# Designing a minibinder for ribosomal protein uL10

The target was large ribosomal subunit protein uL10 from Thermotogota.

Target sequence: MLTRVQKETIVRELKDLFQRSPILALFDYKGLSVQKISELRDQIRGLGGVLRVGKNTLLRIAIKEAGFEDTNLLNQISGTNAILYAKEDADPMQVLRAMVKFAKDQPFLVPKAAIFEGQVFIGETVVDLSKLPSREELYAMLCNRLHTPIYKTVYALNGILAKLLYALEAIKTEKEKIE

Starting binder: SDSEEKKEEIKEVLREASEEAQELIDELREEIANGEGDVEKKKEFLIIAQYLFGMARYLLRKLN

A model of the two together, with the target as the first chain:
């Protein structure tokens, strides 16, 4: 039985993970063998990923305290739950892709939600997030959705994408000067 | 120096990108909740906006 102090410590740790992890995925692992769980843990460890099982009541408290109460994330806390998160120095998309790739062969591993830099993805959008995208794929997606009612949205997304592409190239150039 | 000045320029562009992405996320969520226009297309755009926001934030953290 956990004491109040132990529960409060766990909630604080989980709250920090929800708020600060570059990526955090929530998944159902009911029926997944201990061997398969160990394989996943080992695979993501090399990428800077950590797998942690959590009690549902503590997960719900941490989600609320982290500021995700209004995000449908609470609705995903049912059954057996584990979290997979990236350490701050890890590549968040590598960690997420490794989990999704592992789940592809494991029907008992069900991704339910992910948090990427404070943005919440639910259900199938977790897989969609793992597949997003090279520069060319984003541009093609935006160009293929040009309709009169949505031109303002596409225009705004194009502007954001252009800034990100500029920043990525500038970062690459600055790192090459140092190395 | 020129390198530090360039780094601050990159950070400012990323802050602008994250702010613009956040504004678009908020607008799309409101429109989706209200059933305004083509909700299914707006849900697809929301995923893209959330990803772009996350990338901007991630890159800002890597530059610090």
């Amino acid at each position: 039985m956990l004491t109040r102090v132990q529960k409060e410590t766990i909630v604080r740790e989980l709250k920090d993970l929800f708020q600060r992890s570059p990526i955090l995925a929530l998944f159902d692992y009911k029926g997944l063998s201990v061997q398969k769980i160990s394989e996943l843990r080992d695979q993501i460890r090399g990428l800077g990923g950590v797998l942690r099982v959590g009690k549902n009541t503590l997960l719900r408290i941490a989600i609320k305290e982290a500021g995700f109460e209004d995000t449908n994330l609470l609705n995903q806390i049912s059954g057996t739950n584990a979290i997979l998160y990236a350490k701050e120095d890890a590549d968040p998309m590598q960690v997420l892709r490794a989990m999704v790739k592992f789940a592809k062969d494991q029907p008992f591993l069900v991704p339910k939600a992910a948090i990427f830099e404070g943005q919440v993805f639910i259900g199938e959008t977790v897989v969609d997030l793992s597949k997003l995208p090279s520069r060319e794929e984003l541009y093609a997606m935006l160009c293929n959705r040009l309709h009169t009612p949505i031109y303002k949205t596409v225009y705004a997304l194009n502007g954001i994408l252009a800034k990100l592409l500029y920043a990525l190239e500038a970062i690459k150039t600055e790192k090459e000067k140092i190395e | 120096s020129d390198s530090e000045e360039k780094k601050e320029e990159i950070k400012e562009v990323l802050r602008e990108a994250s702010e613009e992405a956040q504004e678009l996320i908020d607008e799309l969520r409101e429109e989706i909740a209200n059933g305004e226009g083509d909700v299914e297309k707006k849900k697809e755009f929301l995923i893209i906006a959330q990803y772009l926001f996350g990338m901007a934030r991630y890159l800002l953290r890597k530059l610090n």

All structures and binding changes here were computed, and none was checked by experiment.

## The binder's second helix

The first variant paired A49L with L63A in helix 2. Predicted affinity neither rose nor fell. Neither version settled into a reliable pose, so the starting binder remained the working design.

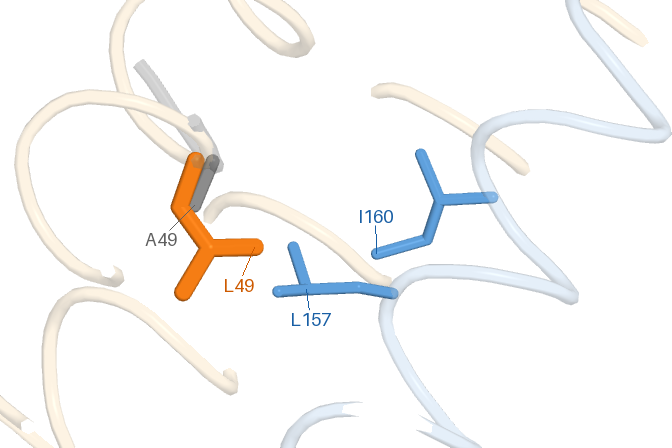
A49L near target L157 and I160, with the old side chain gray, the new one orange and target residues blue. Dashes in these pictures mark polar contacts in a single prediction; the text counts only contacts that most of the models share.

The binder with Y58F, also in helix 2, was a comparable predicted hit. Removing the hydroxyl left the pose uncertain, and the mutation was set aside.

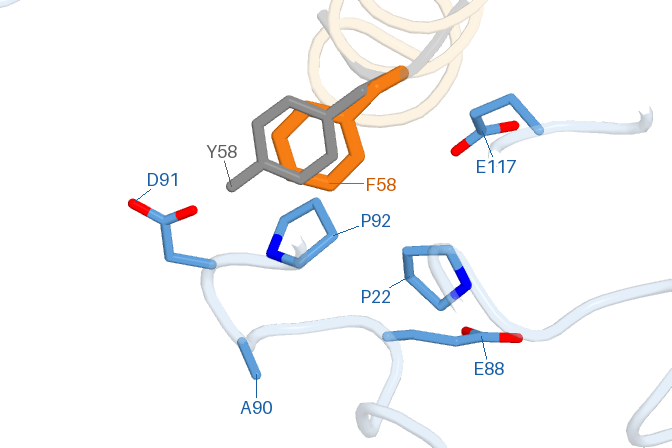
Y58F near target P22, D91, P92 and E117.

With F45E, the binder was predicted to bind far more tightly. It now had a credible pose, with E45 against target L146, T153 and L157. These largely nonpolar neighbors do not explain the benefit of a charge, though losing an aromatic ring may have disfavored competing poses. This became the working design.

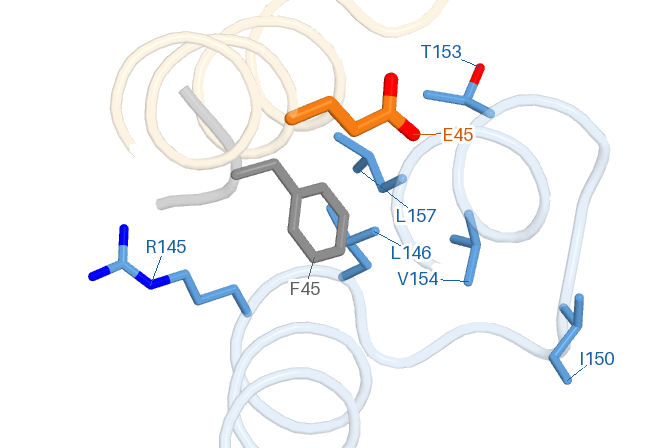
F45E near target L146, T153 and L157.

## Position 10 and its surroundings

Next came I10M in helix 1 and R57L in helix 2. Together they lowered predicted affinity and were dropped. I10 had nestled against target A167, A170 and I171, whereas methionine missed A167. L57 still touched target E117, but without a complementary charge. Either change could have been responsible.

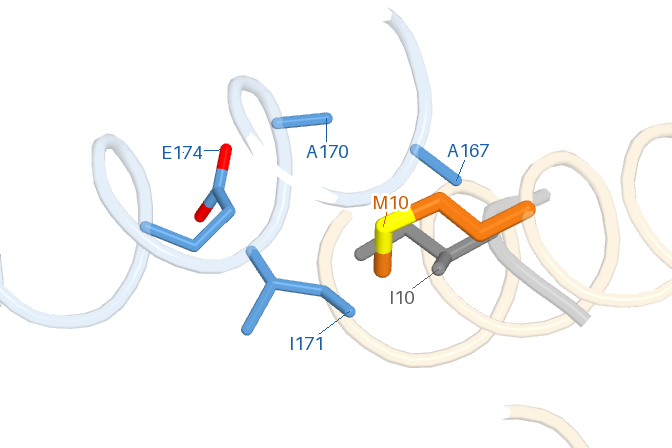
I10M near target A167, A170 and I171.

The binder with I10W alone was a weaker predicted hit and was discarded. Tryptophan reached target E174 but also lost A167. Binder K6 gained a salt bridge to E174 while approaching the like-charged target K177. Compact, branched isoleucine probably fitted this helical surface better.

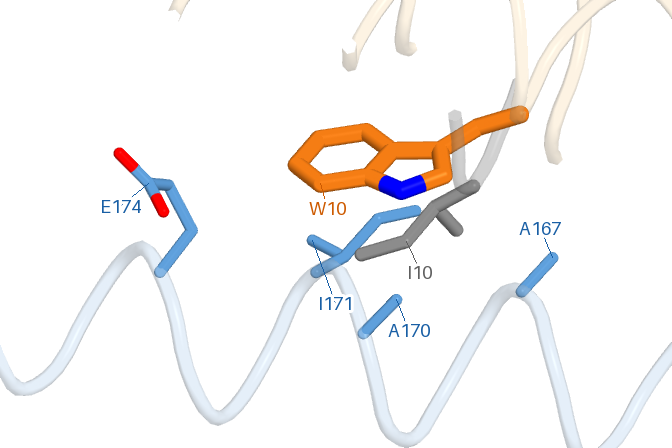
I10W near target A167, A170, I171 and E174.

## The aromatic side chains of helix 2

With E30S and Y58F, the binder was expected to bind far more tightly. Position 30, in helix 1, made no lasting target contact before or after. Y58 had hydrogen-bonded to target D91 and touched M93 and F116, while F58 lay against P22, P92 and E117. Proline rings are plausible partners for phenylalanine. Binder Q50 also gained a hydrogen bond to the backbone of target V120.

Both mutations entered the working design. Neither earned sole credit, since Y58F had been tried alone only in a binder without a dependable pose.

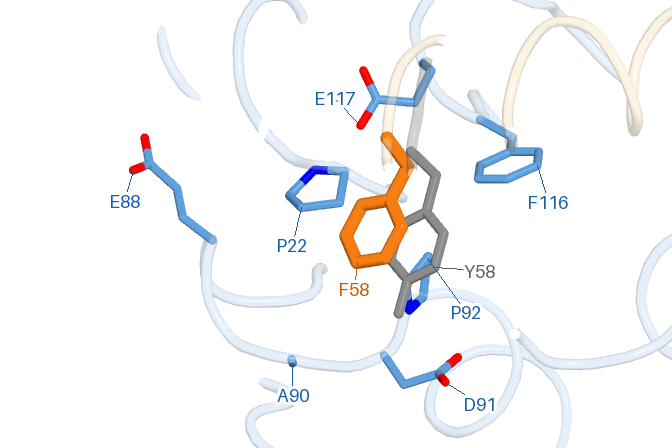
Y58F near target P22, D91, P92, F116 and E117.

Y51I sharply lowered predicted affinity and was not kept. Tyrosine had touched target M93, L129, L132 and P133 and hydrogen-bonded to the P133 backbone. Isoleucine retained the leucines and picked up F121, but lost M93 and P133, and binder Q50 lost its backbone bond. The site apparently rewarded both the ring's reach and its polar tip.

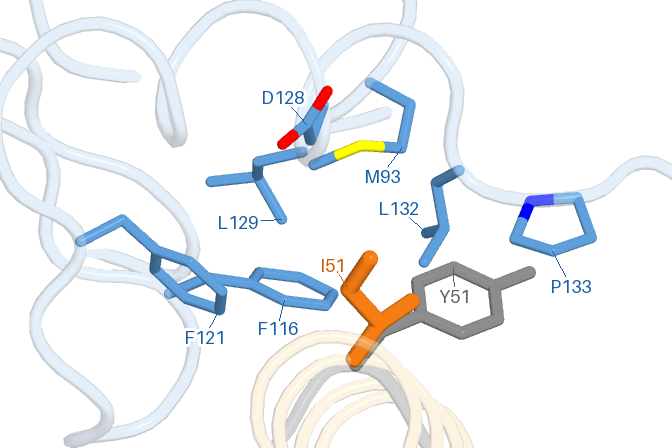
Y51I near target M93, L129, L132 and P133.

## Along both helices

The binder with A17R, in helix 1, was a much weaker predicted hit and was dropped. Alanine had rested against target K163, but arginine found no stable partner. Binder K6, I10 and V13 lost contacts too, suggesting that a positive charge beside that lysine loosened the helix's fit.

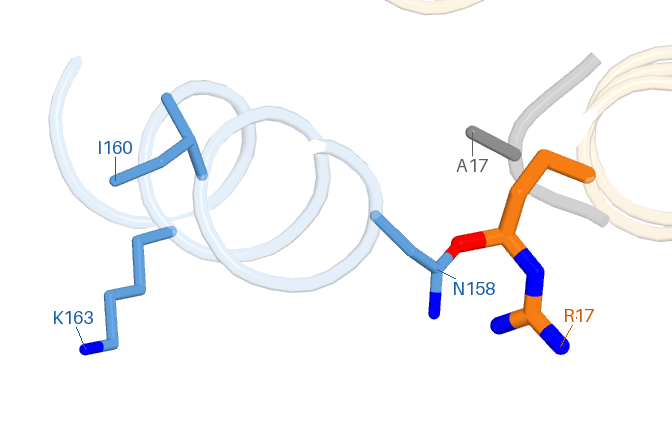
A17R near target I160 and K163.

With I10V, Q50F and F58R, modelled binding was far weaker, and the working design stayed unchanged. No trustworthy pose remained. The mutations shortened the side chain at target A167, removed Q50's ability to hydrogen-bond with target Q119 and V120, and replaced the ring beside the target prolines with a charge. Their effects could not be separated.

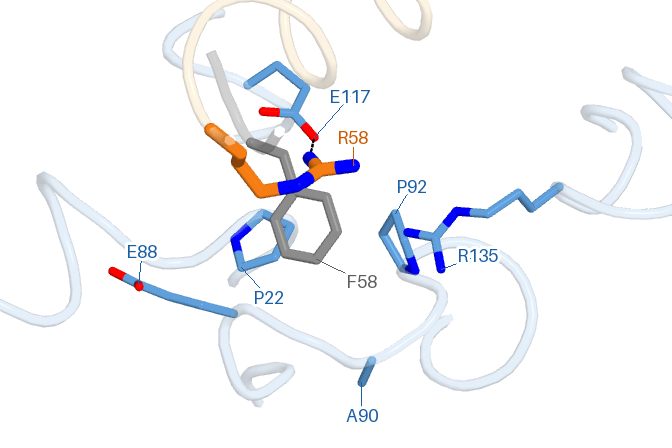
F58R near target P22, P92 and E117.

Another variant combined E20G, Y51H and R61P. Predicted affinity fell steeply, the pose became uncertain, and the trio was rejected. Binder E20 had formed a salt bridge with target K163, Y51 had bonded to target P133, and R61 had paired with target E117. Glycine and proline also tend to destabilize helices, so several causes were plausible.

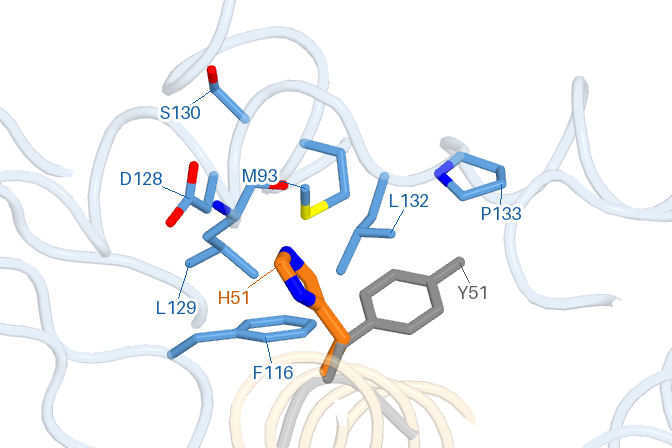
Y51H near target M93, L129, L132 and P133, with the variant laid onto the earlier design's pose.

The binder with R61K, near the end of helix 2, was a comparable predicted hit. Lysine preserved both the E117 salt bridge and a hydrogen bond to the backbone of target R20, suggesting that either positive side chain could serve. The working design retained arginine.

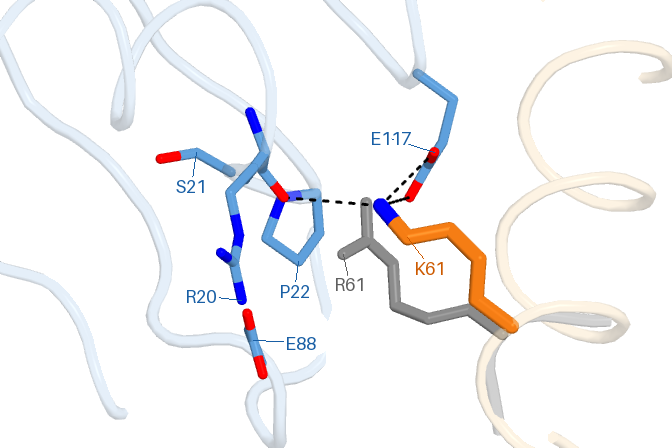
R61K near target R20 and E117.

With R29A, in helix 1, the binder was predicted to bind much less tightly, so arginine stayed. It had only grazed target Q119, and losing that touch hardly explains the drop. Elsewhere, binder Y51, L52 and L59 lost contact with target P133, L157 and R135, respectively. R29 may have supported the binder's shape or positioning indirectly.

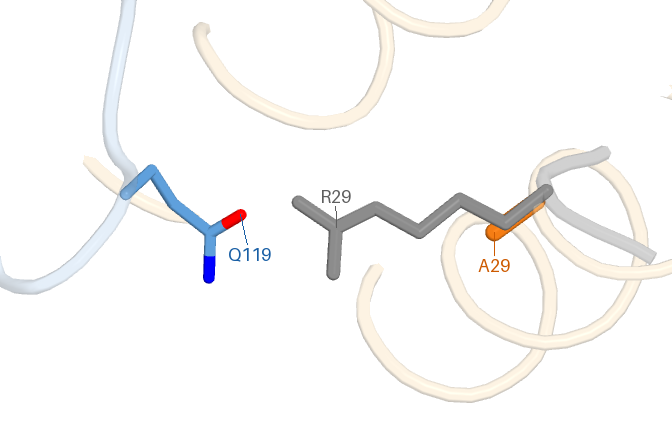
R29A near target Q119.

## Facing the target's C-terminal region

The combination of A17L, I48M and F53T left predicted affinity about level and was not adopted. L17 added target I160 and L164 to the K163 contact, suggesting that bulk alone had not been arginine's problem. In helix 2, M48 kept target L157 while trading I150 for L132 and Y151, and T53 still touched Q119. Gains and losses may have cancelled.

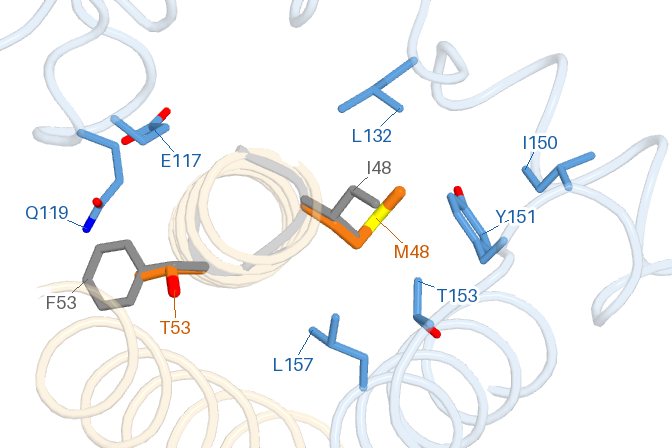
I48M and F53T near target Q119, L132, Y151 and L157.

The binder with E45Y, L52Y and F58Y was a far weaker predicted hit and was set aside. Y45 added a hydrogen bond to the backbone of target I150. Y52 reached target L138 as well as leucine's partners L157, I160, L161 and L164, while Y58 left the prolines for M93, F116 and L132. The pose shifted, and binder I47 lost target T125 and D128. A hydroxyl in the greasy site around position 52 may have been costly, but no mutation was isolated.

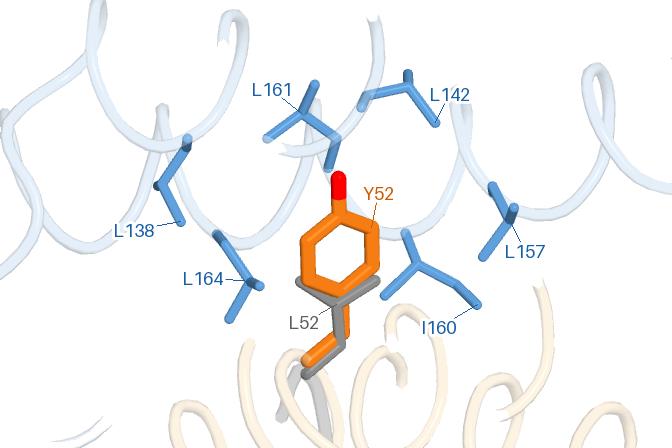
L52Y near target L138, L157, I160, L161 and L164.

With L24E, L60I and K62Q, the binder was expected to bind more tightly, and all three were kept. E24 in helix 1 touched target A156 and L157, as leucine had. In helix 2, position 60 still had no persistent target partner, and Q62 exchanged lysine's salt bridge with target D89 for a hydrogen bond to the E88 backbone. These contacts did not clearly explain the gain.

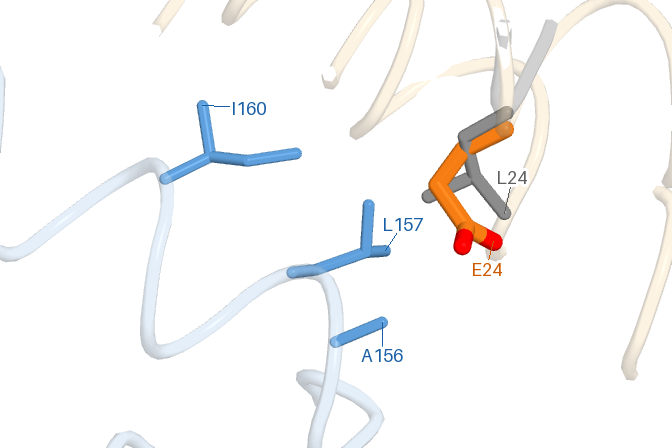
L24E near target A156, L157 and I160.

## The whole interface

That variant was the best overall, carrying L24E, E30S, F45E, Y58F, L60I and K62Q. It had a confident pose and far stronger predicted binding than the start.

Final binder: SDSEEKKEEIKEVLREASEEAQEEIDELRSEIANGEGDVEKKKEELIIAQYLFGMARFLIRQLN

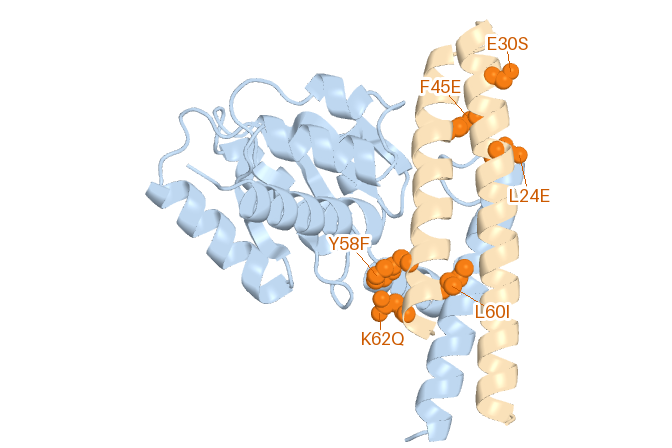
The final complex, with the target pale blue, the binder pale orange and side chains that differ from the start shown as orange spheres.

The predictions favored nonpolar binder residues along the target's C-terminal helix: isoleucine at 10 against A167, A170 and I171, an uncharged residue at 17 beside K163, and leucine at 52 against L157, I160 and L161. They also favored tyrosine at 51 reaching target P133 and, in combination with S30, phenylalanine at 58 between target P22 and P92.

The preferred polar contacts joined binder E20 to target K163, binder Q50 to target Q119 and V120, and arginine or lysine at 61 to target E117. Glutamate at 45 and arginine at 29 mattered for reasons the contacts left unclear.

The models argued against tryptophan at 10, arginine at 17, alanine at 29 and isoleucine at 51. Clustered tyrosine substitutions and helix-breaking residues also fared poorly, though only in combinations.